The target, a BrnT family toxin: MIFEWDANKAQINLEKHGVSFELATLIFEDIDRITVKDTRHDYGEERNIILGQVVGRVLVVVTTERDTTQTIRIISARKANKREGRRYDDR

The starting nanobody: QVKLQESGGGLVQPGESLTLSCAVSVRNSRILIMGWYRQAPGKQREMVASIPSRISIAYLDSVKGRFTVSRDNTKNTVKLQMNSLKPEDTAIYYCNAYVLDDDEPDQYWGQGTQVTVSS

Co-folded model of the target and the binder:
Amino acid sequence: MIFEWDANKAQINLEKHGVSFELATLIFEDIDRITVKDTRHDYGEERNIILGQVVGRVLVVVTTERDTTQTIRIISARKANKREGRRYDDR
Amino acid sequence: QVKLQESGGGLVQPGESLTLSCAVSVRNSRILIMGWYRQAPGKQREMVASIPSRISIAYLDSVKGRFTVSRDNTKNTVKLQMNSLKPEDTAIYYCNAYVLDDDEPDQYWGQGTQVTVSS
């Protein structure tokens, strides 16, 4: 599984949300993670919203995959809010 | 106490290869992620390669296909194989680790090793 991201966006995300994209990659080690397709806007690409646990904290990570390669692009990462945390707990 | 020790930097010609190595020493802590950052003069430090697990790897776009990161969890060692080096790769390269200590991951850095690719 290969990850990539825009370095500037990773820095902005860290400053805004306190979550590094490096740590966000660990969400894929959570076998109980919830993945949903993000269809709220026309992004010109398919996006996934992932709800999962990283070192005892529930995160929301937005990713994209452009084709059949196993490369995952991280778009954003943040801590889950209370509603999202309950959704994870009720999984 | 977390200690990181880099080795393998140096001066090379364009197109040549180098291998960087870093040993991470920990006591009663779990190493979550190991990797390599670099900082060129006048630029921000940037992630070059990160290896959260044996099967999960992140690379800077400009080094894909040329650099390979690997991790030995028995020796707590991370290596960066740098092939087809270019003058643009000239930077101080820093070993980096995320270590879980008391339920909070913290980031730790080595002293850095200079890589210079002559122009």

The site joins the target's N-terminal strand to a helix bearing Glu22, Leu23, Thr25, Leu26 and Glu29. The binder's CDR2 pairs with the backbone of target Met1 and Phe3, while CDR1 and CDR3 rest against the helix and nearby Val55. Numbering is sequential along each chain, not by an antibody scheme. All structures and binding effects here are computed, not measured. Each step mutates the reference, meaning the best design so far.

## Step 1: Ile33→Phe/Pro52→Lys/Ala58→Tyr

Binder Ile33 sits against target Glu22, Leu23 and Leu26, Pro52 grazes the helix, and Ala58 lies on target Phe3 and Trp5. Together the mutations seem to diminish predicted affinity sharply. No reliable pose emerges. Three larger side chains may crowd the interface, but none can be blamed individually.

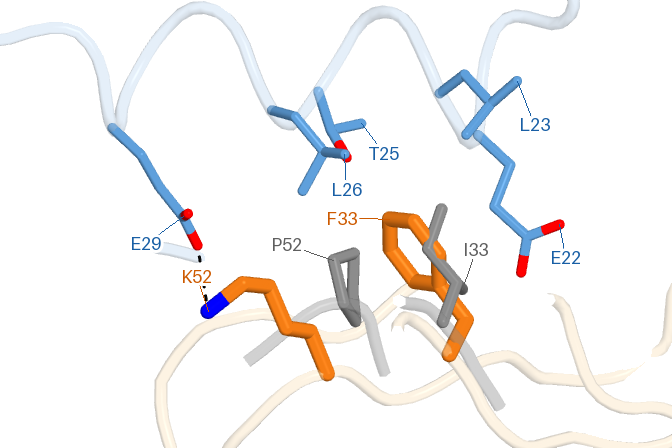
Ile33→Phe/Pro52→Lys beside target Glu22, Leu23, Thr25, Leu26 and Glu29, with old side chains gray, new ones orange and target residues blue. These views use one predicted model apiece and draw its polar contacts as dashes; the text counts only contacts that most of the models share.

## Step 2: Ile57→Val

Binder Ile57 makes backbone hydrogen bonds with target Met1 and Phe3. By the model's reckoning, the valine variant is a stronger binder, and it becomes the reference. Those bonds persist, although binder Tyr59 loses its own to target Phe3. Valine suits a strand, but so does isoleucine, and the contacts do not explain the gain.

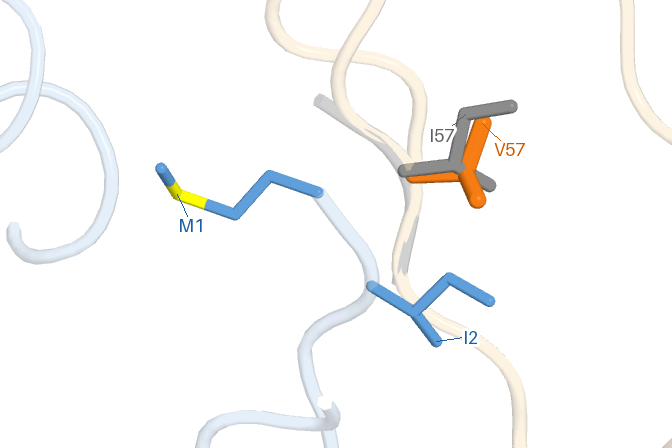
Ile57→Val beside target Met1 and Ile2.

## Step 3: Ile33→Leu

Leucine replaces the binder isoleucine that rests on target Glu22, Leu23 and Leu26. The variant is predicted to associate far less readily than the reference. Leucine touches the same residues, while binder Tyr98 stops packing against target Ser20. Since the two side chains differ only in branching, the fit probably depends on shape as well as hydrophobicity.

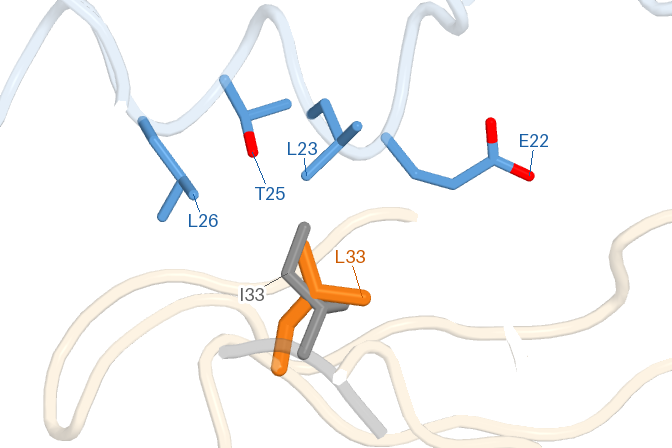
Ile33→Leu against target Glu22, Leu23, Thr25 and Leu26.

## Step 4: Pro52→Arg

Binder Pro52 only brushes target Thr25, Leu26 and Glu29. Our model suggests that arginine has little effect on recognition, so the reference stands. Arginine lies along target Phe3, Thr25 and Leu26, forms a salt bridge with Glu22 and hydrogen-bonds to Thr25. Elsewhere, binder Ser50, Tyr59 and Asp61 gain polar contacts, but Tyr98 loses its hold on target Ser20. That loss and the cost of ordering a long side chain may offset the gains.

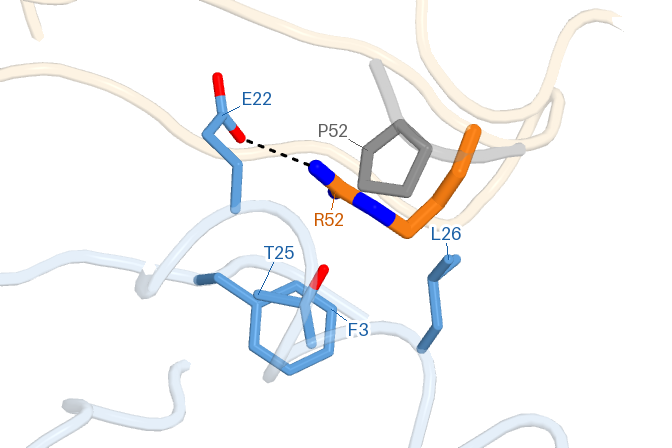
Pro52→Arg among target Phe3, Glu22, Thr25 and Leu26.

## Step 5: Pro52→Lys/Ile55→Val/Tyr98→Met

Binder Pro52 skims the helix, Ile55 pairs with the backbone of target Met1, and Tyr98 hydrogen-bonds to target Ser20 while covering Glu22 and Leu23. The combination seems to diminish computed affinity greatly, and the model cannot place the binder with confidence. Losing the aromatic ring is a plausible cause, as is introducing lysine.

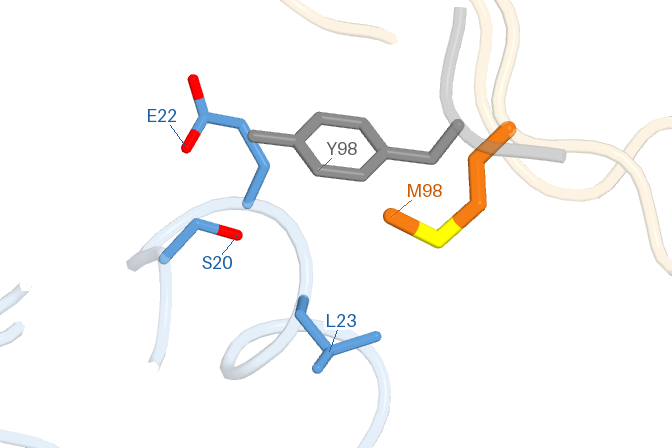
Tyr98→Met beside target Ser20, Glu22 and Leu23.

## Step 6: Tyr98→Arg/Leu100→Phe/Asp103→Glu

In CDR3, Tyr98 contacts target Ser20, Glu22 and Leu23, while Leu100 and Asp103 just reach target Val55 and Arg57, respectively. By the model's reckoning, this variant is a much weaker binder than the reference. Yet Arg98 keeps the Ser20 hydrogen bond and adds a salt bridge to Glu22, and Phe100 settles on Val55. Glu103 has no lasting partner. The contacts do not explain the drop, though arginine may be a poor substitute for a rigid ring.

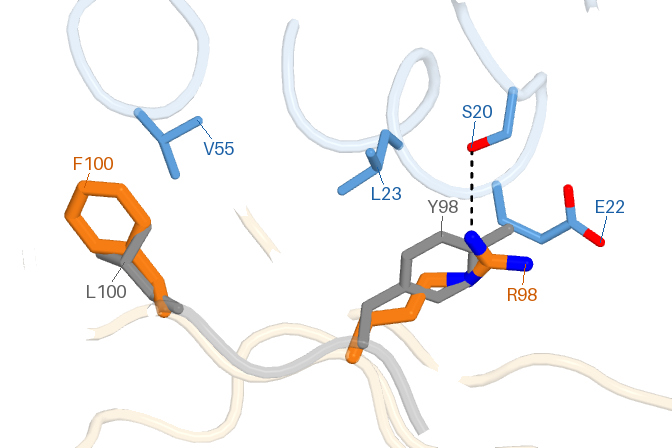
Tyr98→Arg/Leu100→Phe with target Ser20, Glu22, Leu23 and Val55.

## Step 7: Ile33→Glu

This mutation puts an acid where binder Ile33 meets target Glu22, Leu23 and Leu26. The variant is expected to associate far less readily than the reference. It has no dependable pose, probably because a carboxylate is costly to bury beside two leucines and another negative charge.

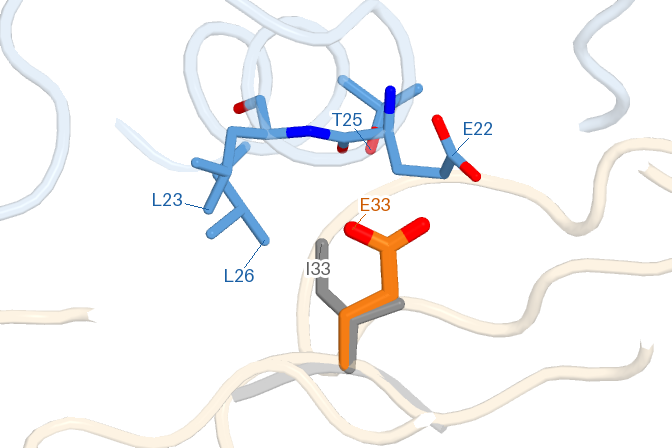
Ile33→Glu laid onto the earlier design's pose, with target Glu22, Leu23, Thr25 and Leu26.

## Step 8: Pro52→Arg/Arg54→Ser/Asp103→Gly

Binder Pro52 grazes the helix, Arg54 has no steady partner, and Asp103 brushes target Arg57. Our model suggests that the combination enhances recognition, and all three mutations enter the reference.

Arg52 makes the same contacts as in step 4. Binder Ser50 and Tyr59 gain hydrogen bonds to target Glu22 and Phe3, while Tyr98 loses its bond to target Ser20. Neither Ser54 nor Gly103 holds the target. Because Arg52 alone is neutral, the gain appears to need at least one of these two, perhaps through altered charge or loop flexibility.

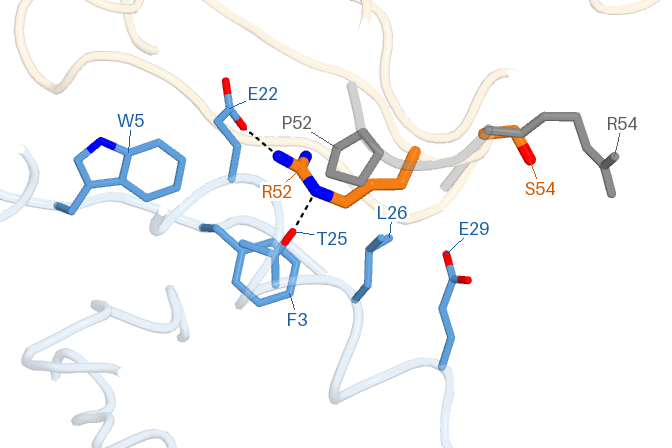
Pro52→Arg/Arg54→Ser with target Phe3, Trp5, Glu22, Thr25, Leu26 and Glu29.

## Step 9: Arg52→Lys

Binder Arg52 spans target Phe3, Glu22, Thr25 and Leu26. Lysine seems to diminish predicted affinity. It keeps only the Leu26 contact, and binder Ser50 loses its bond to Glu22. Positive charge alone appears insufficient, perhaps because a single amine cannot bridge Glu22 and Thr25 as arginine does.

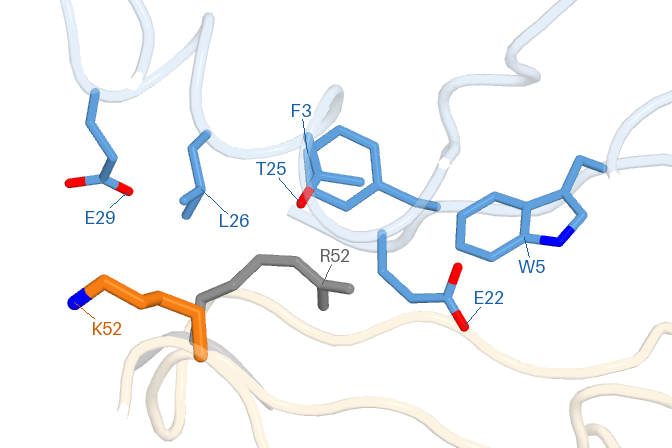
Arg52→Lys near target Phe3, Glu22, Thr25 and Leu26.

## Step 10: Arg52→Leu

A hydrophobic residue replaces the binder arginine that bonds to target Glu22 and Thr25. By the model's reckoning, the variant is a weaker binder than the reference. Leucine touches target Phe3, Glu22 and Thr25, and the bond from binder Ser50 again disappears. It probably covers polar groups without offering them a partner.

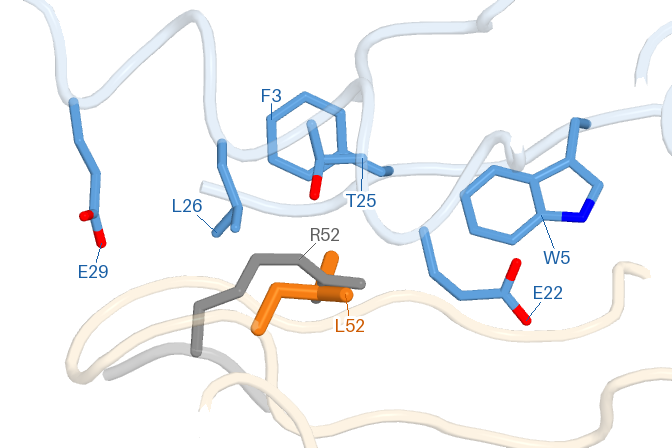
Arg52→Leu near target Phe3, Glu22, Thr25 and Leu26.

## Step 11: Ser50→Val/Tyr59→Arg/Pro105→Gln

Binder Ser50 hydrogen-bonds to target Glu22, Tyr59 pairs with the backbone of target Phe3, and Pro105 rests on target Leu23 and Val55. The variant is predicted to associate far less readily than the reference, and its placement is uncertain. Valine removes a hydroxyl and glutamine brings polarity to a hydrophobic patch, but the three effects cannot be separated.

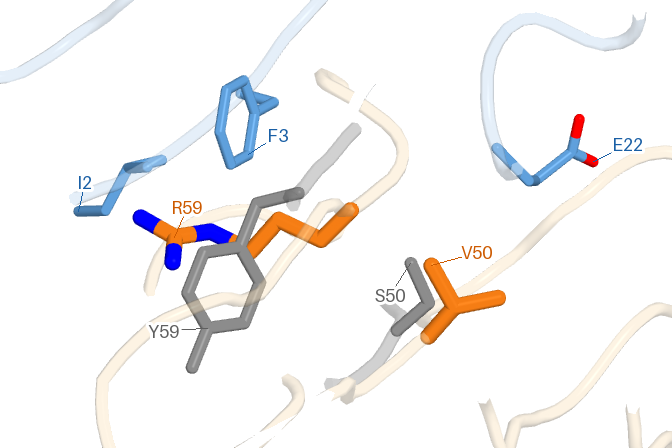
Ser50→Val/Tyr59→Arg with target Ile2, Phe3 and Glu22.

## Step 12: Arg52→Asn

A short amide replaces binder Arg52, the partner of target Phe3, Glu22, Thr25 and Leu26. Our model suggests that recognition is essentially unaffected, and the reference keeps arginine. Asparagine retains the Thr25 hydrogen bond and the Leu26 contact, while binder Ser53 and Ser54 gain bonds to target Glu29. These may compensate for the lost salt bridge. Lysine and leucine both lack the Thr25 bond.

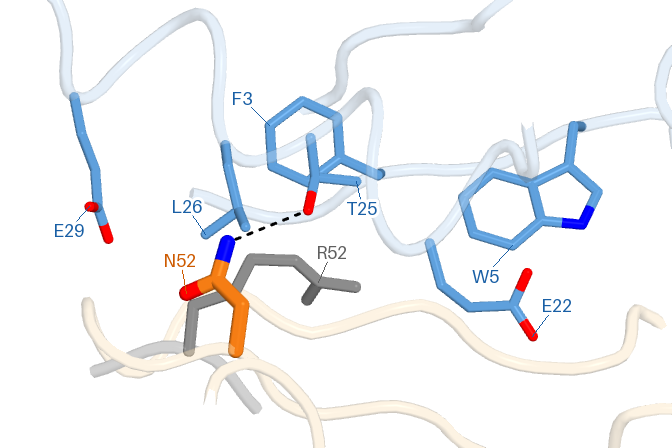
Arg52→Asn near target Glu22, Thr25, Leu26 and Glu29.

## Step 13: Tyr59→Ile

Binder Tyr59 holds target Phe3 backbone to backbone. Isoleucine seems to leave modelled affinity intact and is not carried forward. The bond survives, although binder Ile55 loses its own to target Met1. The tyrosine ring appears dispensable, as one might expect for a main-chain contact.

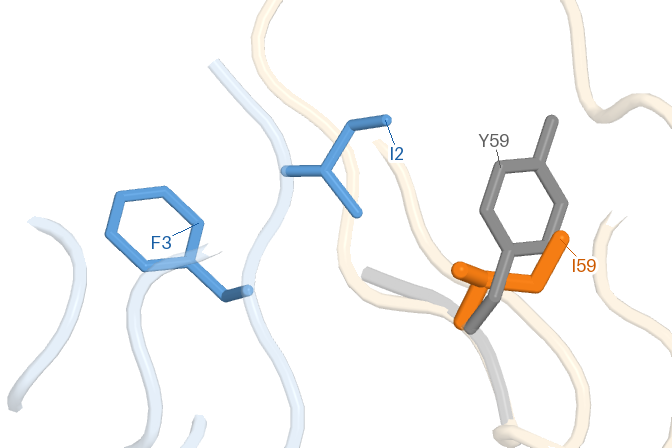
Tyr59→Ile beside target Ile2 and Phe3.

## Step 14: Ile33→Thr/Ala58→Val/Glu104→Leu

Binder Ile33 lies on the helix, Ala58 tucks against target Phe3 and Trp5, and Glu104 now only grazes target Arg57. By the model's reckoning, this variant binds much more weakly than the reference. No trustworthy pose results. Threonine may weaken the helix packing and valine may crowd the aromatic rings, but neither is tested alone.

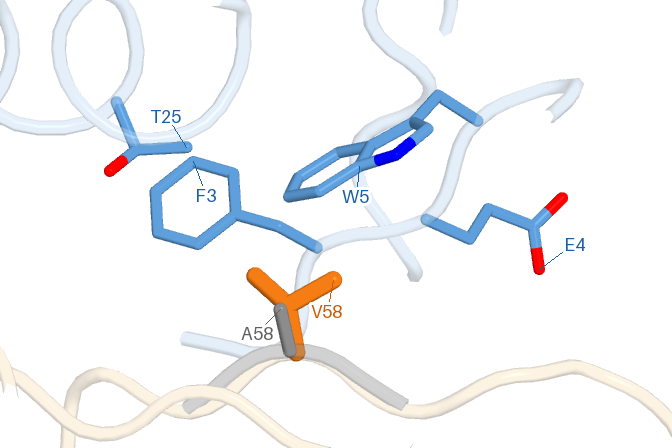
Ala58→Val laid onto the earlier design's pose, with target Phe3, Glu4, Trp5 and Thr25.

## Step 15: Arg52→Pro/Ile55→Ser/Asp106→Asn

Binder Arg52 engages the helix and target Phe3, Ile55 pairs with target Met1, and Asp106 has no stable contact. The variant is predicted to associate about as readily as the reference, which stays. Proline hardly reaches the helix, Ser55 keeps the backbone bond, and Asn106 remains free. Binder Tyr98 regains its bond to target Ser20 as Ser50 and Tyr59 lose theirs. This echoes step 4: proline and arginine appear to support different but comparable contact networks.

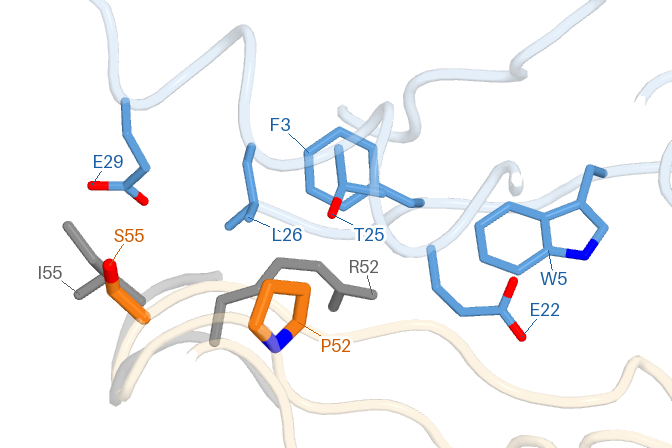
Arg52→Pro/Ile55→Ser with target Phe3, Glu22, Thr25 and Leu26.

## Step 16: Leu32→Lys/Ser56→Arg/Tyr59→Lys

Binder Leu32 touches target Leu26, Ser56 skims target Met1 and Phe3, and Tyr59 pairs with Phe3. Our model suggests that these mutations severely hinder recognition. Both lysines keep the old contacts and Arg56 leans on Phe3, so the contacts explain little. Three added positive charges near hydrophobic surface may be costly to desolvate.

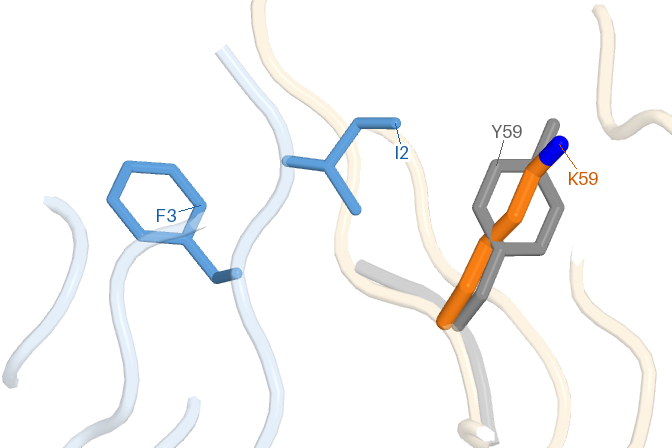
Tyr59→Lys beside target Ile2 and Phe3.

## Step 17: Glu104→Asp

Binder Glu104 makes only glancing contact with target Arg57. Shortening it seems to leave predicted affinity intact, and the reference is unchanged. Aspartate has no steady partner, which suggests that this peripheral contact contributes little.

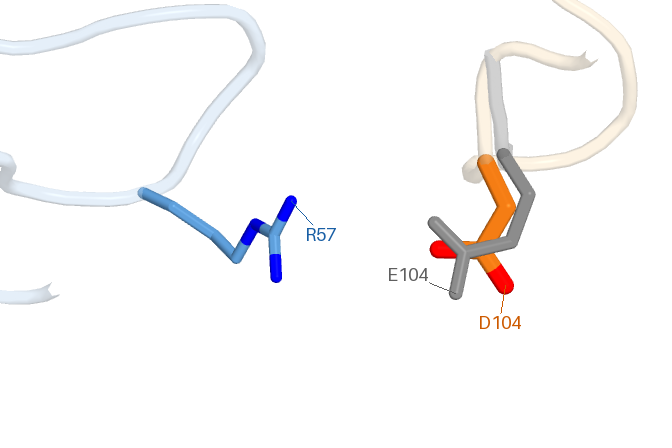
Glu104→Asp near target Arg57.

## Step 18: Asp106→His

Binder Asp106, in CDR3, has no lasting contact with the target. The histidine variant is predicted to associate more readily and becomes the reference. His106 makes no steady contact either. Over in CDR2, Ser54 gains a hydrogen bond to target Glu29, Ser56 settles against target Met1 and Phe3, and Ile55 loses its backbone bond. Removing a negative charge may help at an acidic site, but the neutral result of step 15, which includes Asp106→Asn, leaves that uncertain.

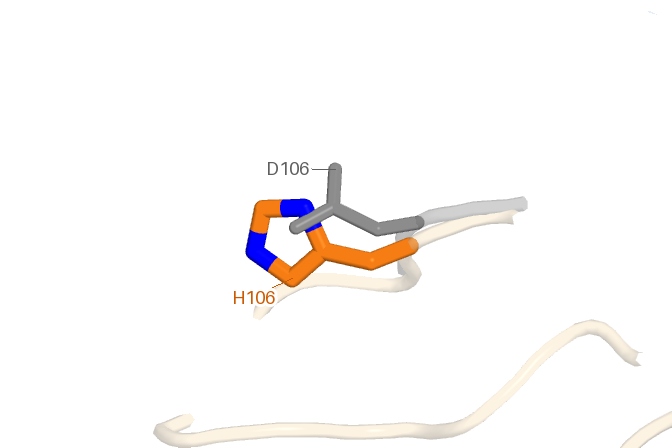
Asp106→His, with no target residue close enough to draw.

## What the target wants

The best design overall carries Pro52→Arg/Arg54→Ser/Ile57→Val/Asp103→Gly/Asp106→His. It is predicted to bind far better than the starting nanobody, with a confidently modelled interface.

Its sequence: QVKLQESGGGLVQPGESLTLSCAVSVRNSRILIMGWYRQAPGKQREMVASIRSSISVAYLDSVKGRFTVSRDNTKNTVKLQMNSLKPEDTAIYYCNAYVLDDGEPHQYWGQGTQVTVSS

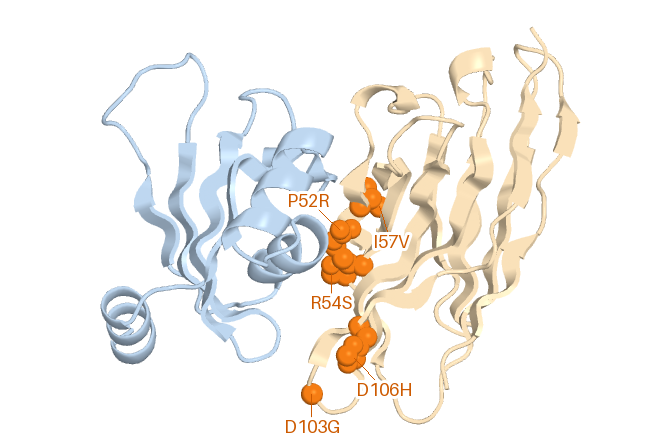
The final complex, with the target pale blue, the binder pale orange and side chains that differ from the start as orange spheres.

The predictions favor a binder that pairs with the target's N-terminal strand while fitting closely against its helix. Along the strand, binder positions 57 and 59 supply backbone bonds, with valine preferred to isoleucine at 57 and either tyrosine or isoleucine accepted at 59. On the helix, binder Ile33 is the clearest requirement, since even leucine fares much worse. A small Ala58 and an aromatic Tyr98 are worth keeping, although they are replaced only in combinations.

Target Glu22 has polar partners in binder Tyr37, Ser50 and Arg52. At position 52, the predictions accept arginine or asparagine, which bond to target Thr25, or a compact proline that stays mostly clear. They disfavor lysine and leucine there, an acid at 33, and positive charges added together at 32, 56 and 59. Positions 54, 103 and 106 merit exploration, because predicted gains accompany their mutation even when the new residue makes no steady contact, whereas an extra salt bridge does not reliably bring one.